Student: What is the target, and where does the binder sit?

Tutor: It is a YlbF family regulator from a Lachnospiraceae bacterium. The site is a helical surface mixing hydrophobic, polar and charged side chains, and the binder is a 68-residue minibinder with three helices. Every structure and outcome here is a computed prediction, with no experiment to confirm it.

Student: The target sequence is MEQTLDRAVEVLIEQLLLTTEYTTYLKMKEKIEDDEECLNKIRRFRQLSDELQNLTDEQRIREAARIEAECDALCDDPRVLDFMQSEIDFVRLYQGIIGRIITEIDIED

The starting binder is SEREKRKKTIFGILFQRLDSESGGLLSAEEIEEIADSSESLEEAARAYIEETRKARSLASFFEALLAR

Modelled complex:
Amino acid sequence: MEQTLDRAVEVLIEQLLLTTEYTTYLKMKEKIEDDEECLNKIRRFRQLSDELQNLTDEQRIREAARIEAECDALCDDPRVLDFMQSEIDFVRLYQGIIGRIITEIDIED
Amino acid sequence: SEREKRKKTIFGILFQRLDSESGGLLSAEEIEEIADSSESLEEAARAYIEETRKARSLASFFEALLAR
């Protein structure tokens, strides 16, 4: 990899780590890192997410109401919701950067 | 409202993770729009299927052409 490109990536990573989104995510993670009740709920949410990924399109439609109800019950706990919100806020930030790269570098599919 | 915000958070997380594992067929903005415009996970799932079928159908067409 070219040295110039490596440095650009390093700068991007440094800037991502300085964003409010990332620092908020770290703060929320710290709040819950010893909270086993909250961590168990987050793990369950991630299991439901993993299930959704492994289902076919038809199964996703059939199971949607159940998965929604279980995720909603887990996120009724504000510790869980606040953490998940902070996580998705940061994920959306870096996914937006990836999307800009794909859009602005016109690579035909 | 707080319940609507919670719904959007849940749908956004589920479909962002789903799309990332499926090869990133939709942009983050398209996924957020699906999450924000859906009143149920079933509705979001139907919207996701429709949007990705458009993308997958085009990719499959070009792959078939190139394989010949």

Each round alters the incumbent, the best design so far, and changes are always numbered on the binder. What about Q to R at position 16 with L to K at position 41?

Tutor: Q16 touches target I88 and V91, while L41 rests against A64, I67 and E68. The variant is far inferior by the score, with no reliable placement on the target. Lysine probably suits that largely hydrophobic patch poorly, though either change could be responsible.

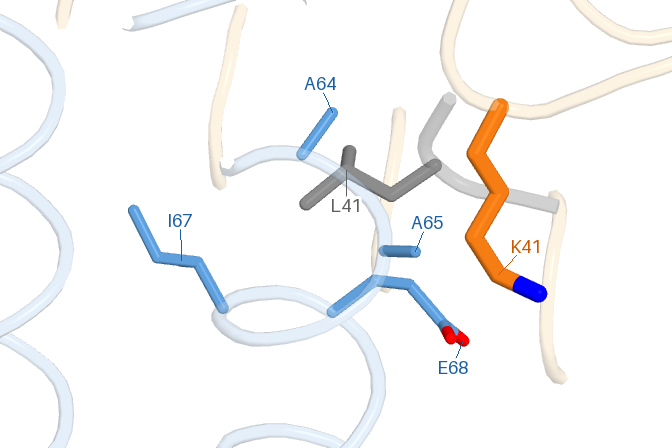
L to K at position 41 near target A64, I67 and E68, with the old side chain gray, the new one orange and target residues blue. Here and below, any dashes link polar atoms that lie close in one sampled model; a bond that most other predictions lack is treated as absent in the text.

Student: And L to Q at position 18 with E to D at position 32?

Tutor: L18 lies against target Q53 and R60, and E32 against R92. The score rates this pair inferior. D32 forms a salt bridge with R92, but Q18 keeps only Q53, and binder T9 loses Q85. The new bridge may not repay those losses.

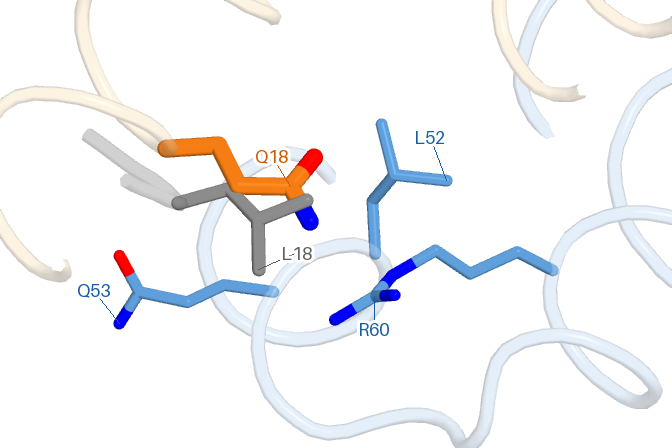
L to Q at position 18, with target L52, Q53 and R60.

Student: What about L to K at position 14 with E to F at position 32?

Tutor: L14 nestles among target F45, S49, L52 and C71; E32 touches R92. This is far inferior by the score, and no dependable complex emerges. Burying a charge in that hydrophobic pocket is a plausible cause, but is not tested alone.

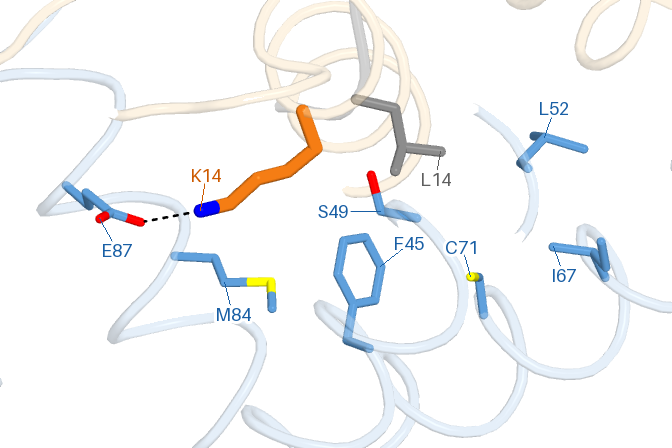
L to K at position 14, with target F45, S49, L52 and C71.

Student: Suppose we make I to F at position 13 and A to M at position 28.

Tutor: I13 contacts target F45, M84 and I88, and A28 contacts Q95. By the score, the result is inferior. F13 trades I88 for E87, M28 adds I88 and R92, and binder R3 loses its salt bridge to D72. The extra bulk may shift the first helix.

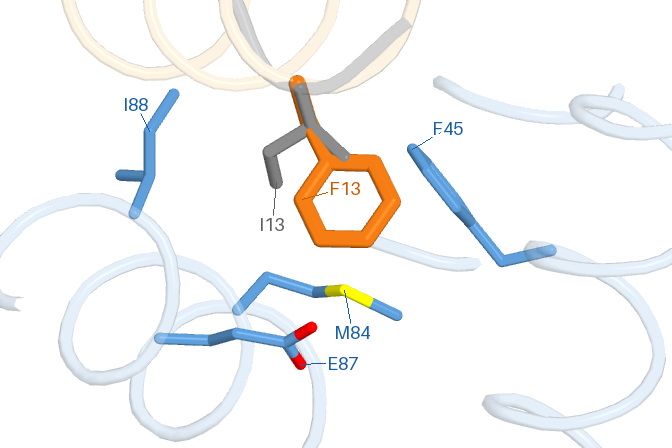
I to F at position 13, with target F45, M84, E87 and I88.

Student: How do L to F at position 18 and E to D at position 21 fare?

Tutor: Both old residues touch target Q53, and L18 also reaches R60. The pair comes out far inferior by the score. F18 misses R60, D21 sits near target D50, and binder A28 and E32 lose their contacts. Repulsion between the two aspartates may contribute.

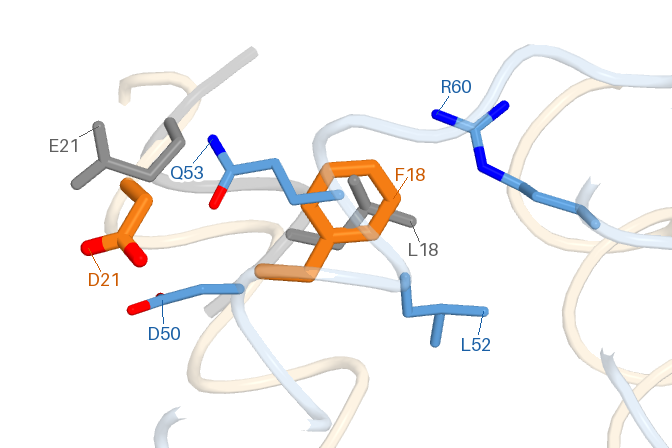
L to F at position 18 and E to D at position 21, with target D50, Q53 and R60.

Student: What of R to Y at position 17 with L to N at position 41?

Tutor: R17 hydrogen-bonds to target S49 and pairs with D50, although the positive R46 is close. L41 covers the A64 and I67 patch. The score puts this far below the incumbent, and the binder's position is uncertain. Tyrosine cannot make the salt bridge and asparagine is polar, so both could hurt.

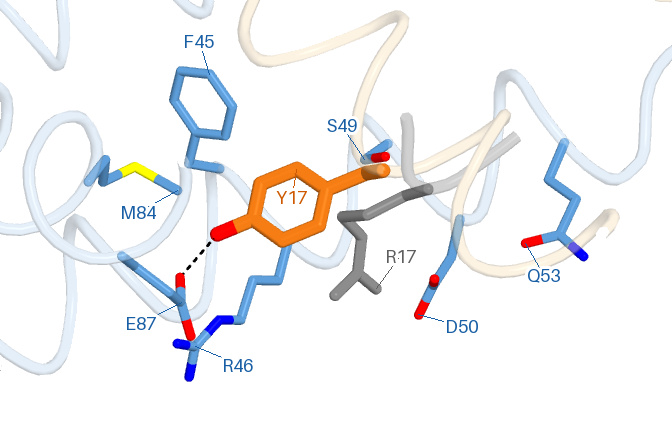
R to Y at position 17, with target R46, S49 and D50.

Student: And R to M at position 3 with E to R at position 39?

Tutor: R3 forms a salt bridge with target D72; E39 is in a loop, without lasting target contact. The outcome is far inferior by the score, with no trustworthy docking. The lost bridge is one suspect, but the charge reversal in the loop could matter too.

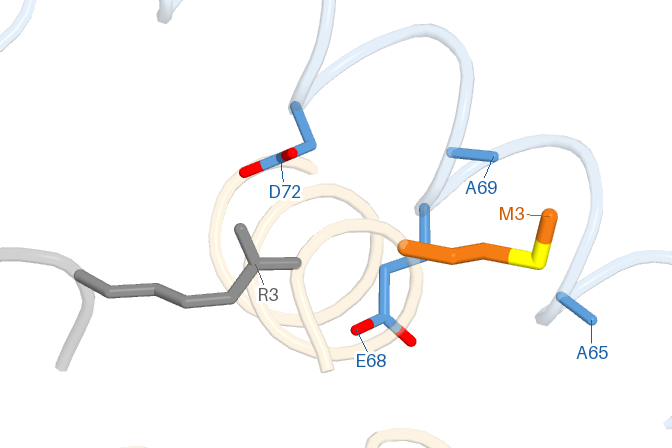
R to M at position 3, overlaid on the earlier design's pose, with target E68 and D72.

Student: What about R to Y at both position 3 and position 53?

Tutor: R3 pairs with target D72, and R53 only grazes D57. Far inferior, says the score, and the complex is poorly defined. Removing two positive charges beside acidic residues may weaken the predicted attraction.

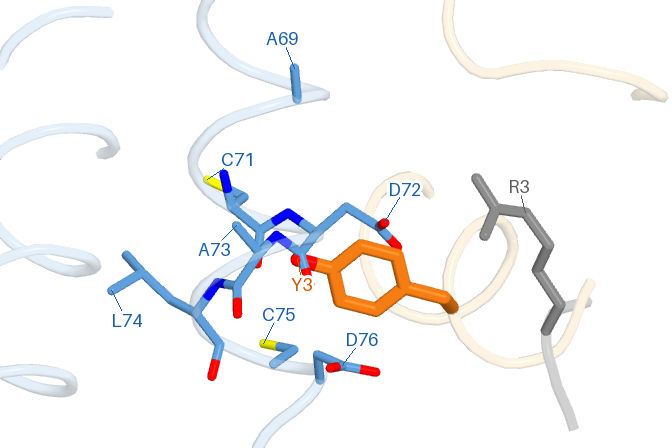
R to Y at position 3, overlaid on the earlier design's pose, with target D72, C75 and D76.

Student: Consider R to N at position 6 with L to V at position 41.

Tutor: R6 bridges to target D72 and D76 and leans on C75 and L81; L41 meets A64, I67 and E68. This variant scores as far inferior and finds no convincing fit. Asparagine lacks arginine's charge and reach, and valine may be too short for its patch.

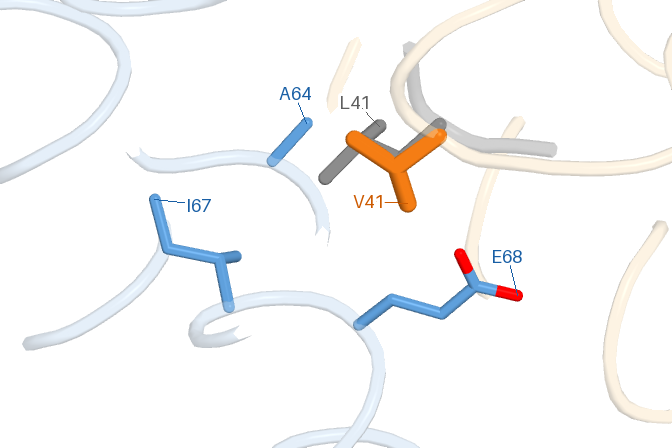
L to V at position 41, with target A64, I67 and E68.

Student: What happens with T to R at position 9 and E to S at position 21?

Tutor: T9 touches target L81 and hydrogen-bonds to Q85, while E21 touches Q53. The pair is superior by the score, so both changes enter the incumbent. R9 keeps L81 and gains a salt bridge with D82, and S21 retains Q53. Binder K7 now pairs with E68, and R6 hydrogen-bonds to the backbone of D72 and C75. Both changes make the binder more positive, which probably suits this acidic surface, but their shares are unknown.

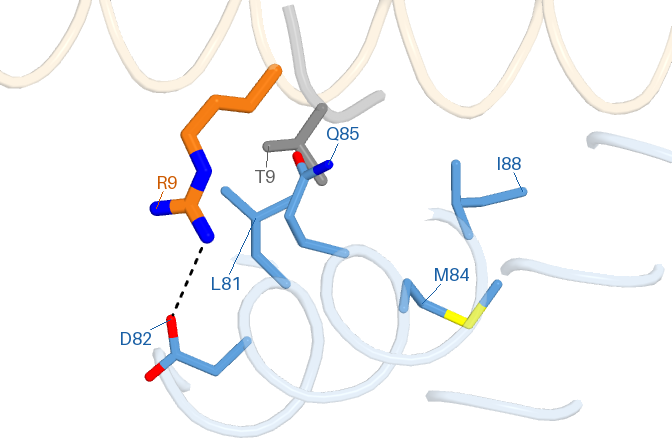
T to R at position 9, with target L81, D82 and Q85.

Student: From there, what about R to A at position 17 with L to F at position 41?

Tutor: R17 engages target S49, D50 and M84, and L41 still sits on A64, I67 and E68. By the score this is far inferior, with no secure placement. Alanine gives up the polar contacts, and phenylalanine may be too bulky.

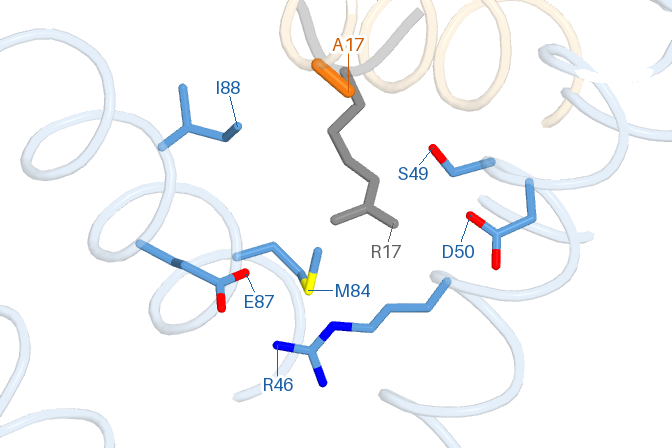
R to A at position 17, overlaid on the earlier design's pose, with target S49, D50 and M84.

Student: And R to S at position 9 with L to H at position 14?

Tutor: R9 meets target L81 and D82; L14 meets F45, S49 and C71. The score judges the variant far inferior, and its docking is unreliable. Serine cannot form the D82 salt bridge, and a polar ring probably fits leucine's pocket badly.

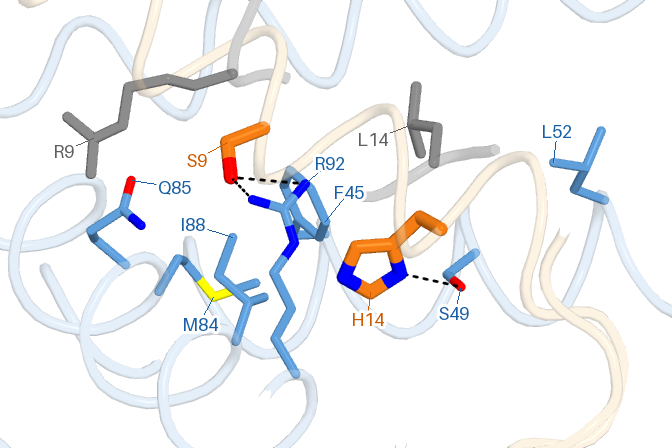
L to H at position 14 and R to S at position 9, with target F45, S49, L52 and Q85.

Student: How about R to E at position 6 with I to V at position 13?

Tutor: R6 pairs with target D72 and D76, while I13 touches F45, L81, M84, Q85 and I88. The result is far inferior by the score, with no settled arrangement. Glutamate would face two acids, a likely repulsion, and valine offers less hydrophobic surface.

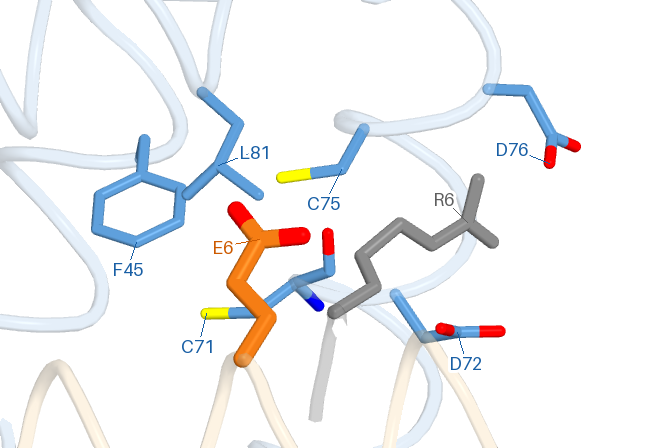
R to E at position 6, overlaid on the earlier design's pose, with target D72, C75 and D76.

Student: What about S to L at position 20 with L to E at position 65?

Tutor: S20 just brushes target Q95, and L65 has no consistent target contact. This variant is superior by the score and becomes the incumbent, carrying both changes. L20 settles against Q95 and binder I10 gains L81, although I13 loses I88 and E32 loses R92. Leucine's larger surface may help, but E65, still off the interface, could contribute indirectly.

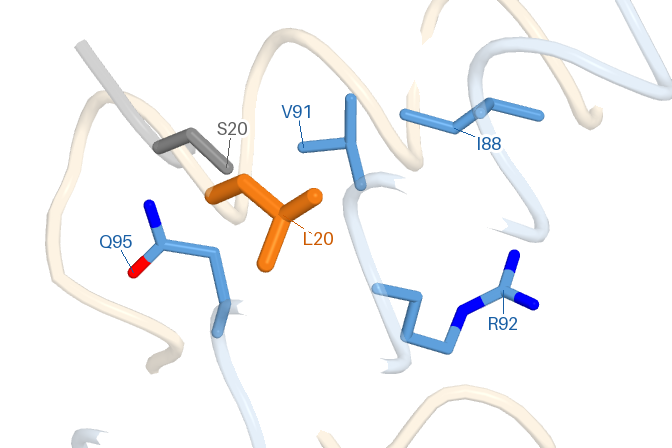
S to L at position 20, with target I88, V91, R92 and Q95.

Student: And Q to E at position 16 with A to S at position 28?

Tutor: Both old residues touch target R92, and Q16 also touches I88. The score is about level, so the incumbent stays. E16 makes a salt bridge to R92 and S28 a hydrogen bond. Such bonds may simply replace ones to water.

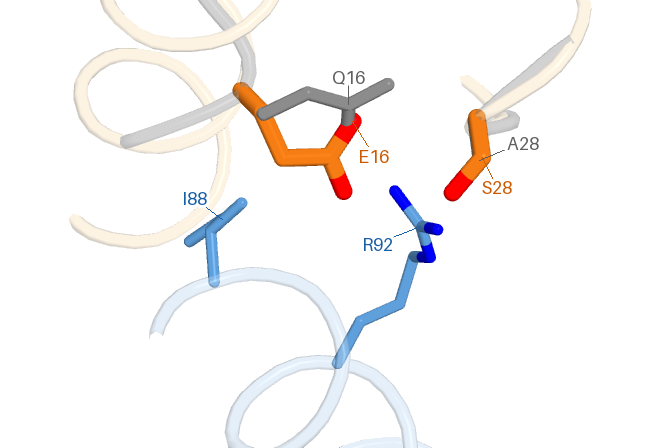
Q to E at position 16 and A to S at position 28, with target I88 and R92.

Student: What of E to S at position 63 with L to P at position 66?

Tutor: Neither old residue makes lasting contact with the target. By the score it is roughly a tie, and neither change is kept. The new residues also stay off the interface. Proline disrupts helices, but perhaps matters little so near the chain's end.

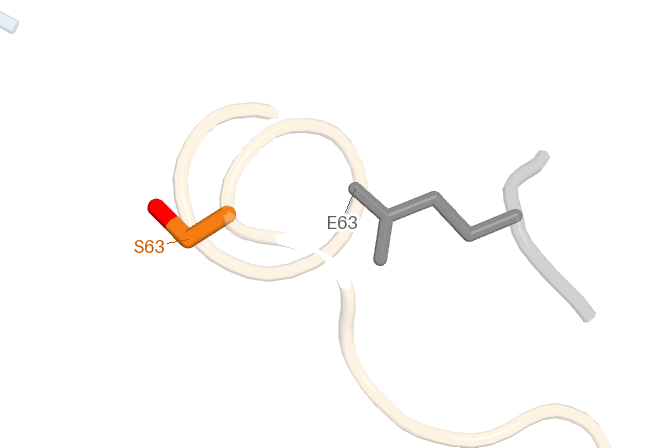
E to S at position 63, with the old binder overlaid on the new pose and no target residue near enough to draw.

Student: Suppose we make R to I at position 9 and L to Y at position 14.

Tutor: R9 lies on target L81 and pairs with D82; L14 sits among F45, S49 and C71. This proves far inferior by the score, without a credible complex. Isoleucine forfeits the salt bridge, and tyrosine may overfill the pocket.

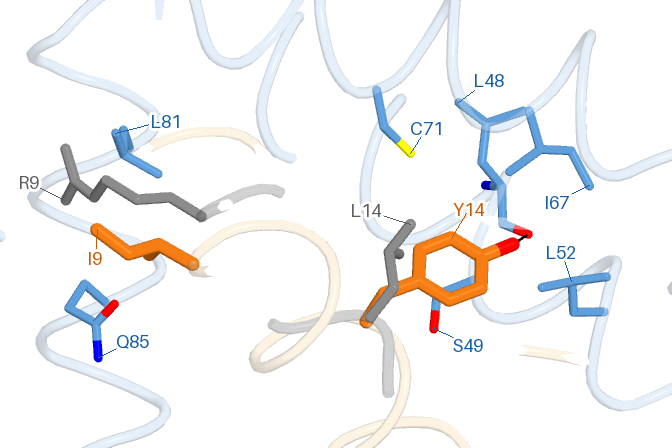
L to Y at position 14 and R to I at position 9, with target S49, L52, C71 and L81.

Student: And L to F at position 14 with L to P at position 18?

Tutor: L14 occupies that same pocket, and L18 touches target Q53 and R60. The score ranks the pair far inferior, and the placement is doubtful. Phenylalanine may crowd the pocket, while proline could distort the main contact helix.

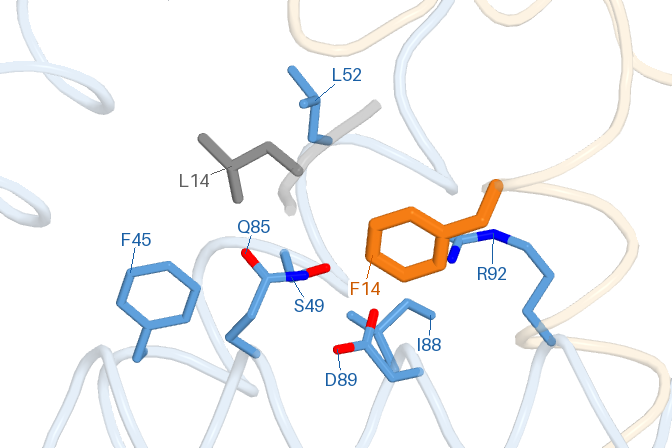
L to F at position 14, overlaid on the earlier design's pose, with target F45, S49 and L52.

Student: What about R to T at position 6 with K to F at position 7?

Tutor: R6 pairs with target D72 and hydrogen-bonds to the backbone there and at C75; K7 pairs with E68. The variant is far inferior by the score and has no reliable pose. Losing two neighboring salt bridges is the likely reason.

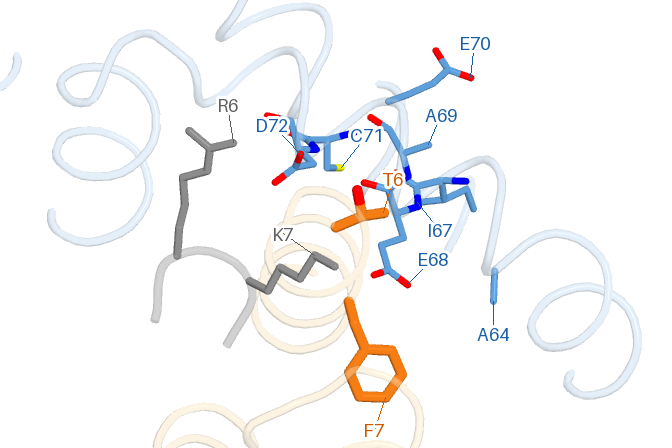
R to T at position 6 and K to F at position 7, overlaid on the earlier design's pose, with target E68, C71 and D72.

Student: Which design is best overall?

Tutor: The incumbent, carrying R9, L20, S21 and E65. It is superior to the start by the score, and its interface is confidently predicted, though real binding remains unknown.

Its sequence is SEREKRKKRIFGILFQRLDLSSGGLLSAEEIEEIADSSESLEEAARAYIEETRKARSLASFFEAELAR

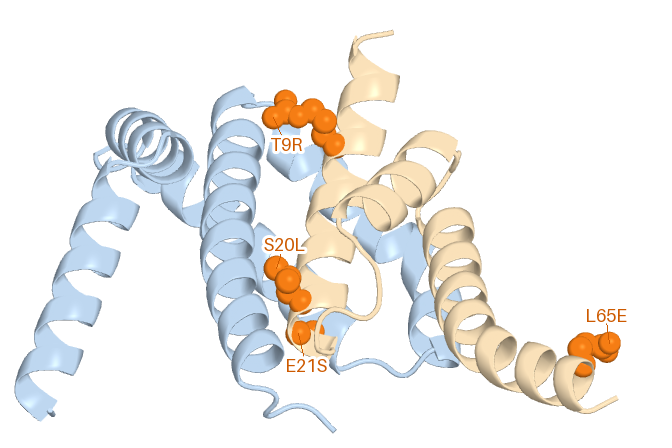
The whole final complex, with the target pale blue, the binder pale orange and side chains that differ from the start as orange spheres.

Student: So what does this target want from a binder?

Tutor: The predictions favor a first helix with aliphatic side chains flanked by positive ones. Binder I10, I13 and L14 gather around target F45, reaching C71, L81 and M84 among them. R3 and R6 pair with target D72, K7 with E68, R9 with D82, and R17 with D50 and E87. Further along, L18 covers Q53 and R60, L20 meets Q95, and a small, neutral S21 suits Q53. From the third helix, L41 covers A64, I67 and E68.

Because changes come in pairs, each preference is an inference. Still, the predictions argue against replacing the leucines at 14, 18 and 41, even with other hydrophobic residues, or resizing I13. They also disfavor removing the first helix's positive contacts or placing acids beside target D50, D72 and D76. Extra polar bonds to target R92 bring no evident predicted gain.